# Recognizing an archaeal HTH domain with a helical minibinder

A surface that sets exposed aromatic and aliphatic groups beside charged side chains poses a double problem: a partner must cover the nonpolar part without stranding the charges. This site, on an HTH domain-containing protein from a Candidatus Aenigmatarchaeota archaeon, is such a surface.

Target: MVKKKDIKKIRKILMILTKNPEGLWIRQLARETDLALSTVHYYINCVLDEFIENIGVKDKNGKYFGLRFVKLKPKIRETIEKDGLKKVYKFLEMSKKM

Starting binder, 87 residues: GVPEFFIAATFLLRRVDNAPSPEEKKRLIAEAAREISRLFVKAYREAEGDPEARRWALRILDGAFGHLPDYYEEAEEEEAAQGGEHQ

The two are predicted to dock like this:
């Protein structure tokens, strides 16, 4: 699914996830980025999905509900630390997520 | 153990989220807090000698209790919306 993406929101989310390499609860991510929870769900599910590891309980339709712990995949975090956010933005553009 | 705690806490929160009224939501919040606390103690004790499992138990407790105030505020907003419609 494709929607207009706001690079500032992507940056906020990626920066908080980079600061928390062990992960954090998705509601805490919303609080720390100062984004609405629905906005964070959209970006985690639809934009950054290939960069994110999820730990949580799935319903019968394969959707997470309730407690959801999210973190960057280690390779993605290493890429951001070594090469910066521009490399990640390039991957998002090539995948038509930006 | 800790995996069962994670699952149970998640379903307790789902019951709160699905409450049919703000009054029931507040009641279910109190019930969830008691059950999550009980399940935490059980899971933490069972994870003796497993520091990673104990770290997860603490994390789940933190996540679940961070959820409950949000549900409480939702119930307050629902009550206010109902009261505002009296006018």
């Amino acid at each position: 699914m494709v929607k207009k993406k706001d690079i500032k929101k992507i940056r906020k989310i990626l920066m908080i996830l980079t600061k928390n390499p062990e992960g954090l609860w998705i509601r805490q991510l919303a609080r720390e980025t100062d984004l609405a929870l629905s906005t964070v769900h959209y970006y985690i599910n639809c934009v950054l999905d290939e960069f994110i590891e999820n730990i949580g309980v799935k319903d019968k339709n394969g959707k997470y509900f309730g407690l959801r712990f999210v973190k960057l995949k280690p390779k993605i975090r290493e890429t951001i630390e070594k090469d910066g956010l521009k490399k990640v933005y390039k991957f998002l553009e090539m995948s038509k997520k930006m | 153990g800790v995996p069962e705690f994670f699952i149970a806490a998640t379903f307790l929160l789902r019951r709160v989220d699905n409450a049919p009224s703000p009054e029931e939501k507040k009641r279910l919040i109190a019930e969830a807090a008691r059950e999550i606390s009980r399940l935490f103690v059980k899971a933490y004790r069972e994870a003796e000698g497993d520091p990673e499992a104990r770290r997860w138990a603490l994390r789940i407790l933190d996540g679940a209790f961070g959820h409950l105030p949000d549900y409480y505020e939702e119930a307050e907003e629902e009550e206010a919306a109902q009261g505002g419609e009296h006018q």

The target presents W25, V57, F65 and L67 from loops, I55 and F69 from strands, and the helical arginines R27 and R31. The binder meets them with helices 1 and 3. Each step mutates the best design so far and is compared with it. All structures and effects on binding are a model's predictions, plausible perhaps, but unmeasured.

## Step 1: D70->F

The modelled interface deteriorates. Binder D70, in helix 3, forms salt bridges with target R27 and R31. Phenylalanine rests against the same arginines but cannot balance their charge, which probably explains the loss.

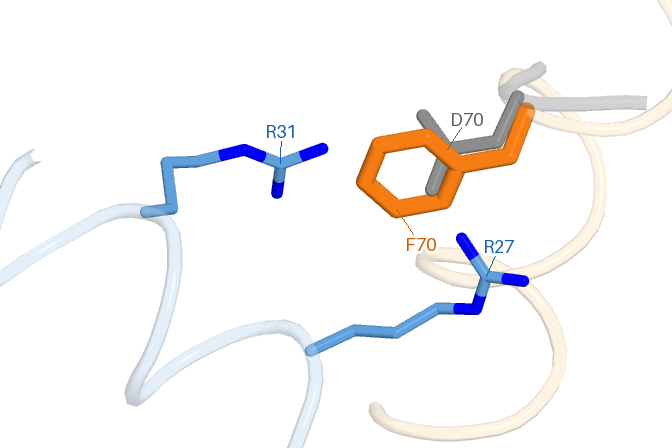
D70->F beside target R27 and R31, with the old side chain gray, the new one orange and target residues blue. The close-ups each come from a single predicted structure, whose polar contacts are dashed; some don't hold up in repeat predictions, and the text doesn't count them.

## Step 2: R14->K and D70->K

This pair scores far below the starting design. Binder R14, in helix 1, originally lies against target F65, but the variant cannot be placed reliably. Lysine at 70 would bring positive charge to the target's arginines, a likely source of repulsion, though the mutations are not separated.

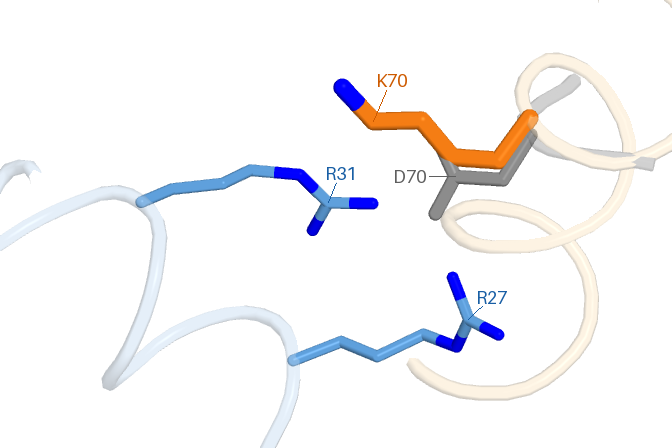
D70->K near target R27 and R31, overlaid on the earlier pose.

## Step 3: G66->Y and D70->W

The modelled interface again deteriorates. In helix 3, binder G66 gives up a backbone hydrogen bond to target R31, and the tyrosine leans on target R27 and Q28. Tryptophan trades the salt bridges for contact with R31, while binder H67 loses its hydrogen bond to R27. Added contacts in helix 1 apparently cannot repay these polar losses.

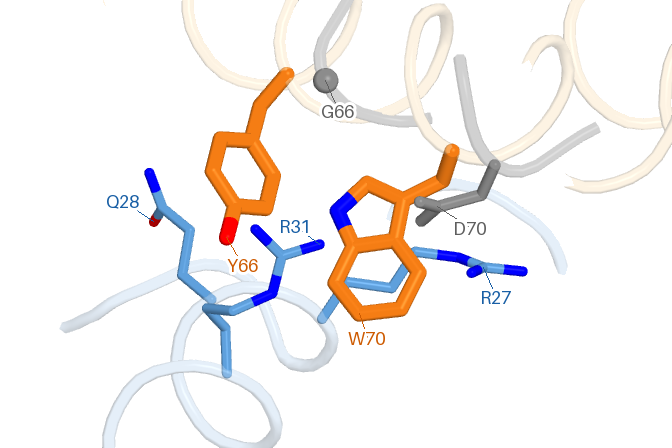
G66->Y and D70->W with target R27, Q28 and R31.

## Step 4: W56->Q and I60->L

The variant scores far below the start. No dependable binding geometry emerges. In helix 3 of the starting binder, W56 covers target I55 and F69, while I60 grazes W25 and L67. Replacing a broad indole with a polar amide plausibly uncovers nonpolar surface, but the leucine may contribute too.

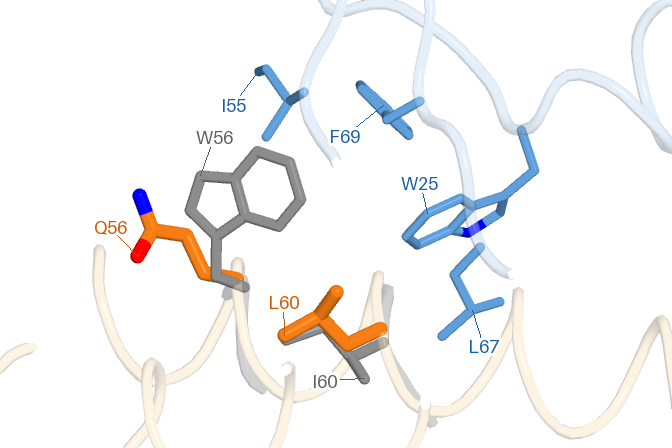
W56->Q and I60->L overlaid on the earlier pose, with target W25, I55, L67 and F69.

## Step 5: L13->N and D62->Y

Here the modelled interface deteriorates sharply, and the binder's position becomes uncertain. Its L13, in helix 1, had made hydrophobic contact with target L67, a poor partner for asparagine. Its D62, in helix 3, had only brushed target W25, and tyrosine adds bulk there. Either change could be responsible.

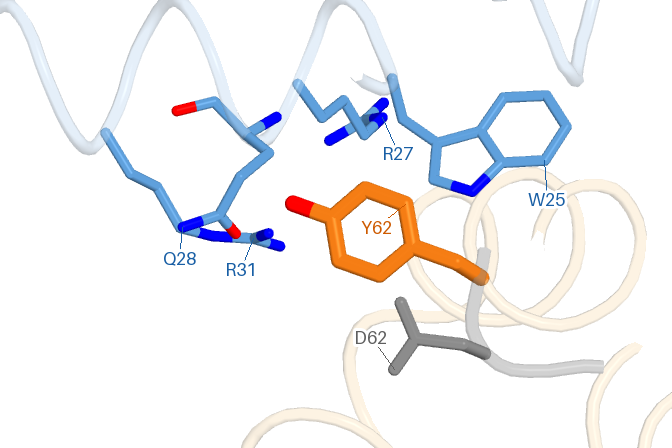
D62->Y overlaid on the earlier pose, near target W25, R27, Q28 and R31.

## Step 6: R14->N and Y71->N

The result scores well below the starting design, with no trustworthy pose. Asparagine is much shorter than binder R14 and may not reach target F65. Binder Y71, in helix 3, had only slight contact with target R27. Their separate effects remain unknown.

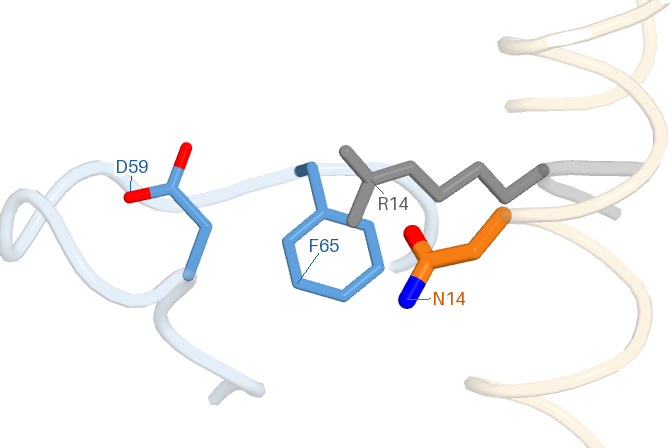
R14->N near target D59 and F65, overlaid on the earlier pose.

## Step 7: L13->V and R59->Q

A large deterioration of the modelled interface follows, leaving the docking unresolved. Valine shortens the binder's reach toward target L67 and favors helices less than leucine does. Binder R59, in helix 3, had lain against target W25 and F69, with a backbone hydrogen bond to W25. The loss cannot be assigned to either mutation alone.

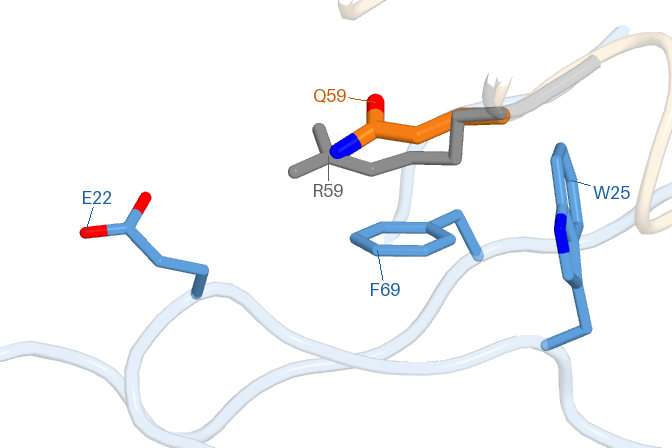
R59->Q overlaid on the earlier pose, with target E22, W25 and F69.

## Step 8: A9->T

This single mutation scores far below the start. Binder A9, in helix 1, only skims target L67, yet threonine leaves no reliable pose. A branched side chain may crowd this position or unsettle the helix; the contacts do not say.

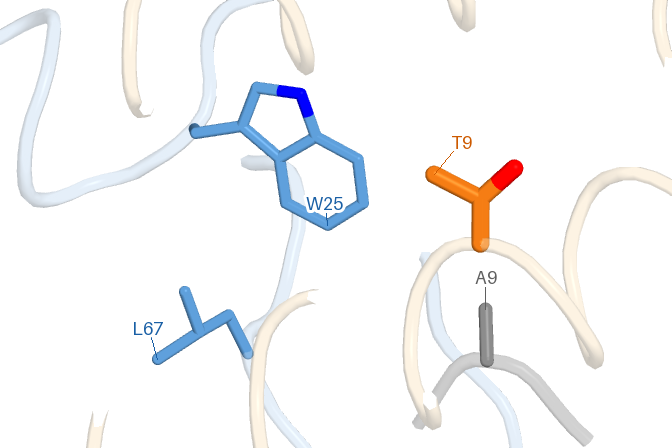
A9->T near target W25 and L67.

## Step 9: L13->G and Y71->F

The modelled interface deteriorates severely, and no convincing arrangement is found. Glycine removes the binder side chain that met target L67 and makes helix 1 more flexible. That seems more disruptive than deleting a hydroxyl near target R27, although neither change is tested alone.

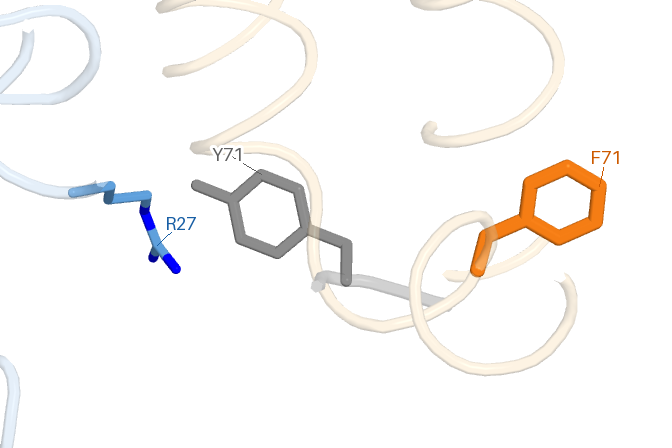
Y71->F beside target R27, overlaid on the earlier pose.

## Step 10: G63->I

Isoleucine scores far below glycine, with the complex left uncertain. Binder G63, in helix 3, makes glancing contact with target W25 and L67. Having no side chain may be what lets the helix approach these bulky residues.

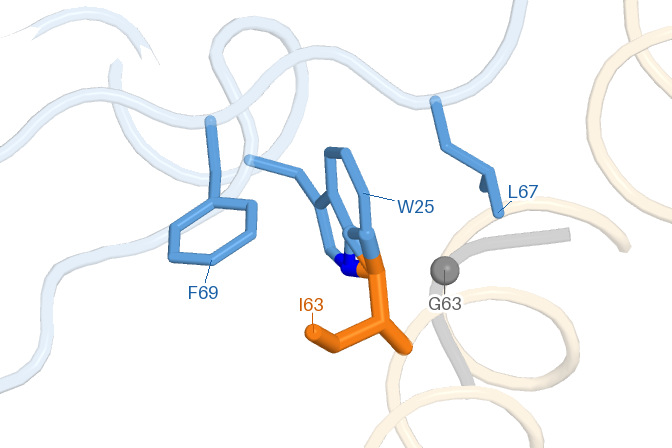
G63->I with target W25, L67 and F69.

## Step 11: I7->T

The modelled interface deteriorates greatly. Binder I7, in helix 1, has only marginal contact with target V57, but the threonine variant has no secure placement. Added polarity may weaken a hydrophobic edge or the binder's own fold; so slight a contact explains little.

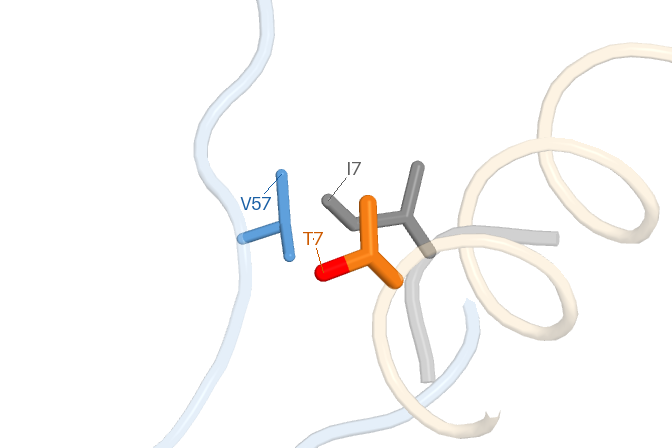
I7->T next to target V57.

## Step 12: Y71->L

The modelled interface improves, and this becomes the best design so far. Leucine, like tyrosine, hardly meets target R27, while binder T10 gains contact with target G66. The benefit may be indirect, through a small adjustment in how the helices sit.

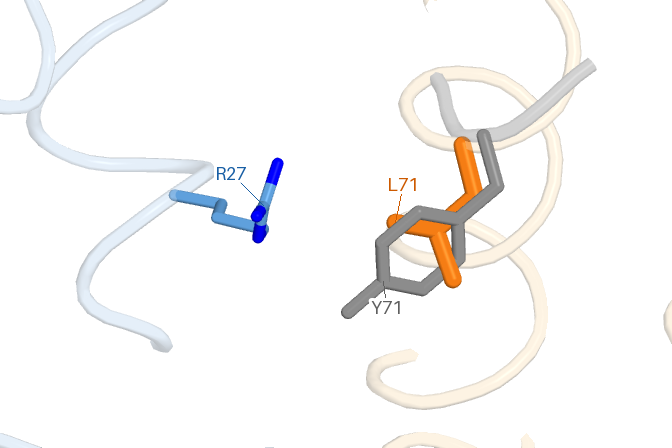
Y71->L beside target R27.

## Step 13: R14->V and D70->Q

The pair scores below the design carrying L71. Valine still contacts target F65. Glutamine hydrogen-bonds to target R27 but forms no salt bridges, and binder H67 loses contact with target G66. As in step 1, the missing negative charge is a likely cause, though valine may share the cost.

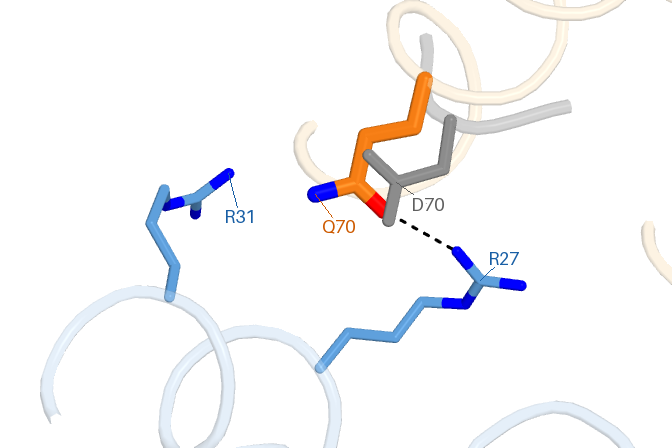
D70->Q with target R27 and R31.

## Step 14: W56->H and D62->S

The modelled interface deteriorates steeply. Binder W56 spans target W25, I55 and F69 in the best design so far, whereas histidine holds no lasting contact. Serine at 62 brushes W25 much as aspartate does. The contacts therefore point toward the lost indole, without isolating it.

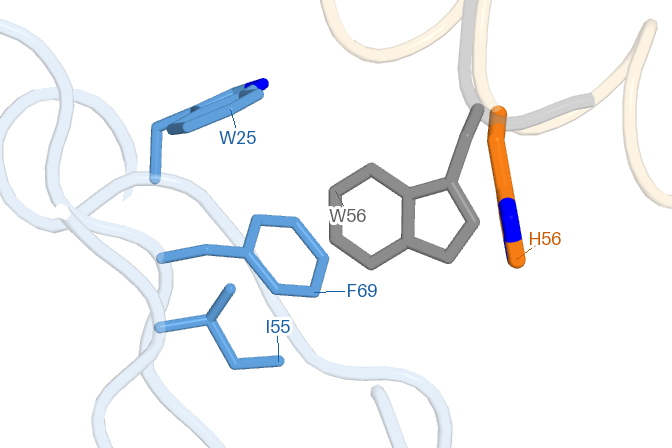
W56->H with target W25, I55 and F69.

## Step 15: T10->S and P69->A

This variant scores above the best design so far, and both mutations are carried forward alongside L71. In helix 1, serine keeps threonine's contacts with target V57, F65 and G66 and adds a hydrogen bond to the backbone of L67. Binder L13 also gains contact with target G66. Neither proline nor alanine at binder position 69 steadily touches the target, but alanine may relax helix 3. Either mutation, or both, could supply the gain.

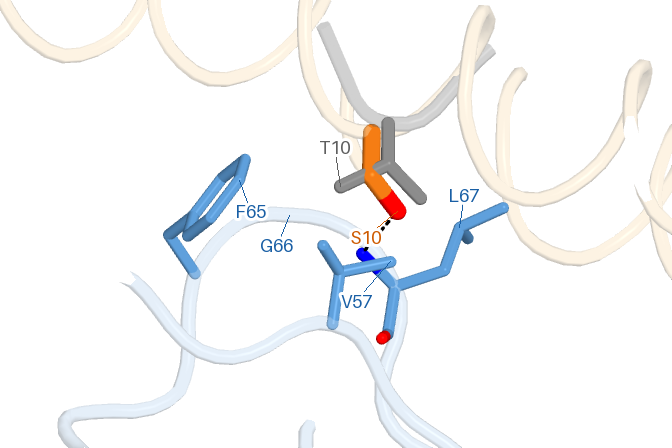
T10->S with target V57, F65, G66 and L67.

## Step 16: R59->L

The modelled interface is essentially unchanged in quality, and arginine is retained. By now binder R59 also forms a salt bridge with target E22 and a hydrogen bond to the backbone of G23. Leucine loses these and the packing against W25 and F69, keeping only the backbone hydrogen bond to W25. Binder W56 also leaves W25. The contacts do not explain why so much loss costs so little.

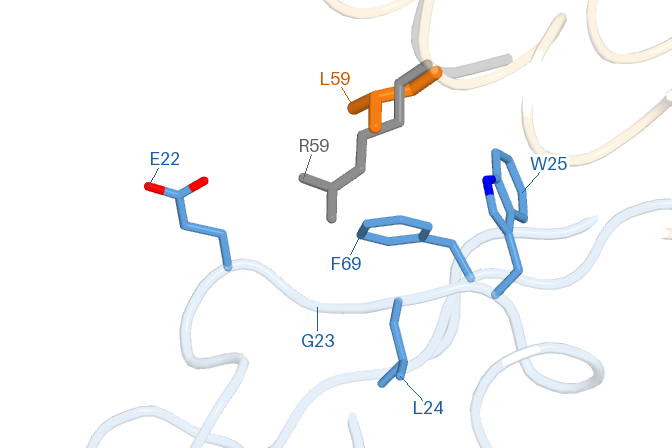
R59->L with target E22, G23, L24, W25 and F69.

## Step 17: D17->H and D70->V

Together these score below the best design so far. In helix 1, histidine loses binder D17's faint contact with target R27. Valine at 70 gives up the salt bridges to R27 and R31. Binder E74 loses its own salt bridge to R27, and R59 its hydrogen bond to target G23. Removing acids near the arginines again appears costly.

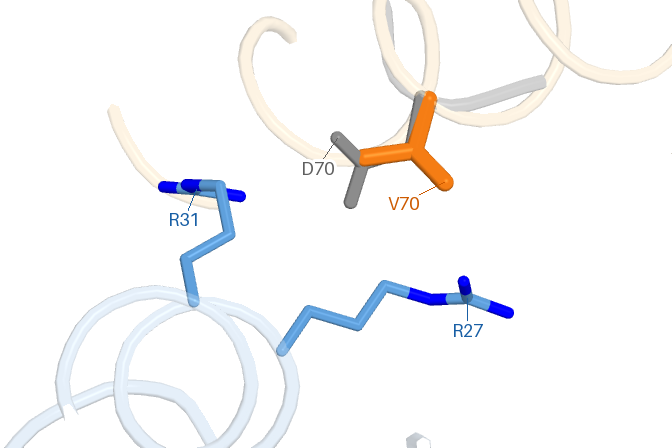
D70->V beside target R27 and R31.

## Step 18: L13->F

With phenylalanine, the modelled interface deteriorates. The ring meets target G66 and L67 just as leucine does, but binder R59 loses its hydrogen bond to target G23. The extra bulk reaches no new partner and may shift the binder.

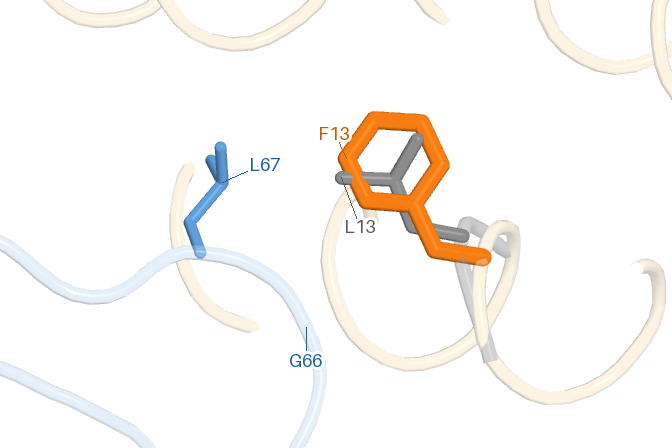
L13->F against target G66 and L67.

## Step 19: F6->W and A64->G

This combination scores below the best design so far. In helix 1, binder F6 nestles among target W25, I55, G56, V57 and L67. Tryptophan adds F69 and replaces packing against L67 with a hydrogen bond to its backbone, while binder I7 settles against V57. However, binder L13, W56 and R59 lose contacts with target G66, W25 and G23, respectively. Glycine at 64 still grazes target L67 but may loosen helix 3, so the larger ring is not the only possible cause.

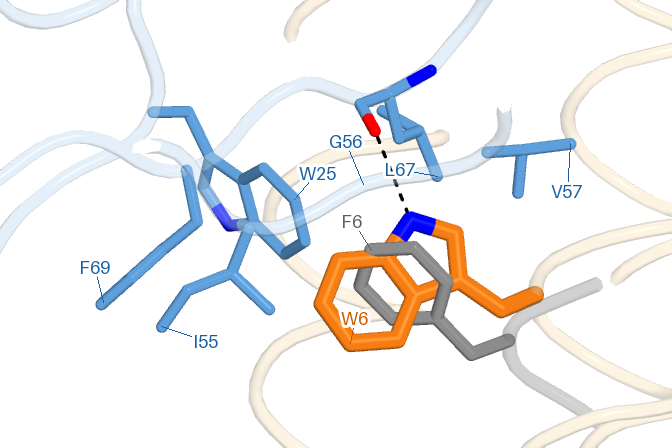
F6->W with target W25, I55, G56, V57, L67 and F69.

## The resulting design

The best design overall comes from step 15 and carries T10->S, P69->A and Y71->L. It scores far above the start, and its interface is predicted with confidence.

Final binder: GVPEFFIAASFLLRRVDNAPSPEEKKRLIAEAAREISRLFVKAYREAEGDPEARRWALRILDGAFGHLADLYEEAEEEEAAQGGEHQ

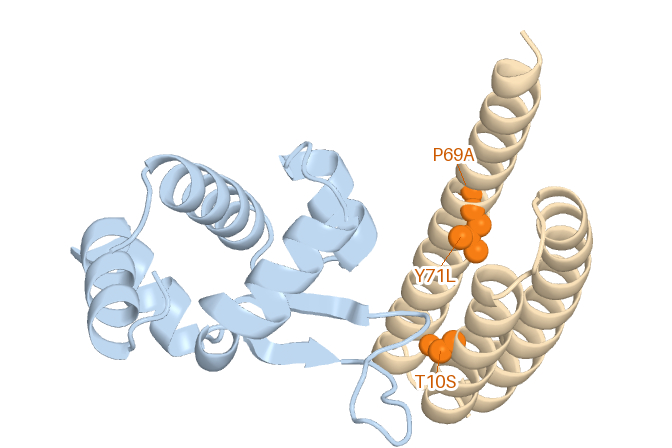
The final complex, with the target pale blue, the binder pale orange and side chains that differ from the start as orange spheres.

## What this target wants from a binder

The predictions favor close-fitting nonpolar cover for the target's loops and strands. Binder F6 spans the patch around target W25, V57 and L67, W56 covers W25 and F69, and I60 adds contact with W25. Binder L13 meets target G66 and L67, while F11 and R14 lie against target F65. Serine at binder position 10 offers a hydroxyl to the target's L67 backbone.

At target R27 and R31, the predictions favor negative charge. Binder D70 pairs with both, supported at R27 by E74 and a hydrogen bond from H67. Every variant replacing D70 fares worse. Binder R59 makes many contacts, yet leucine serves about as well.

Positions with little direct contact also matter in the models, which favor I7, A9, G63 and L71 in the binder, and A69 in combination with S10. The changes to avoid are a neutral or positive residue at binder position 70, branched side chains at 9 or 63, threonine at 7, a ring at 13 and, on the evidence of paired mutations, smaller side chains at 13 or 56.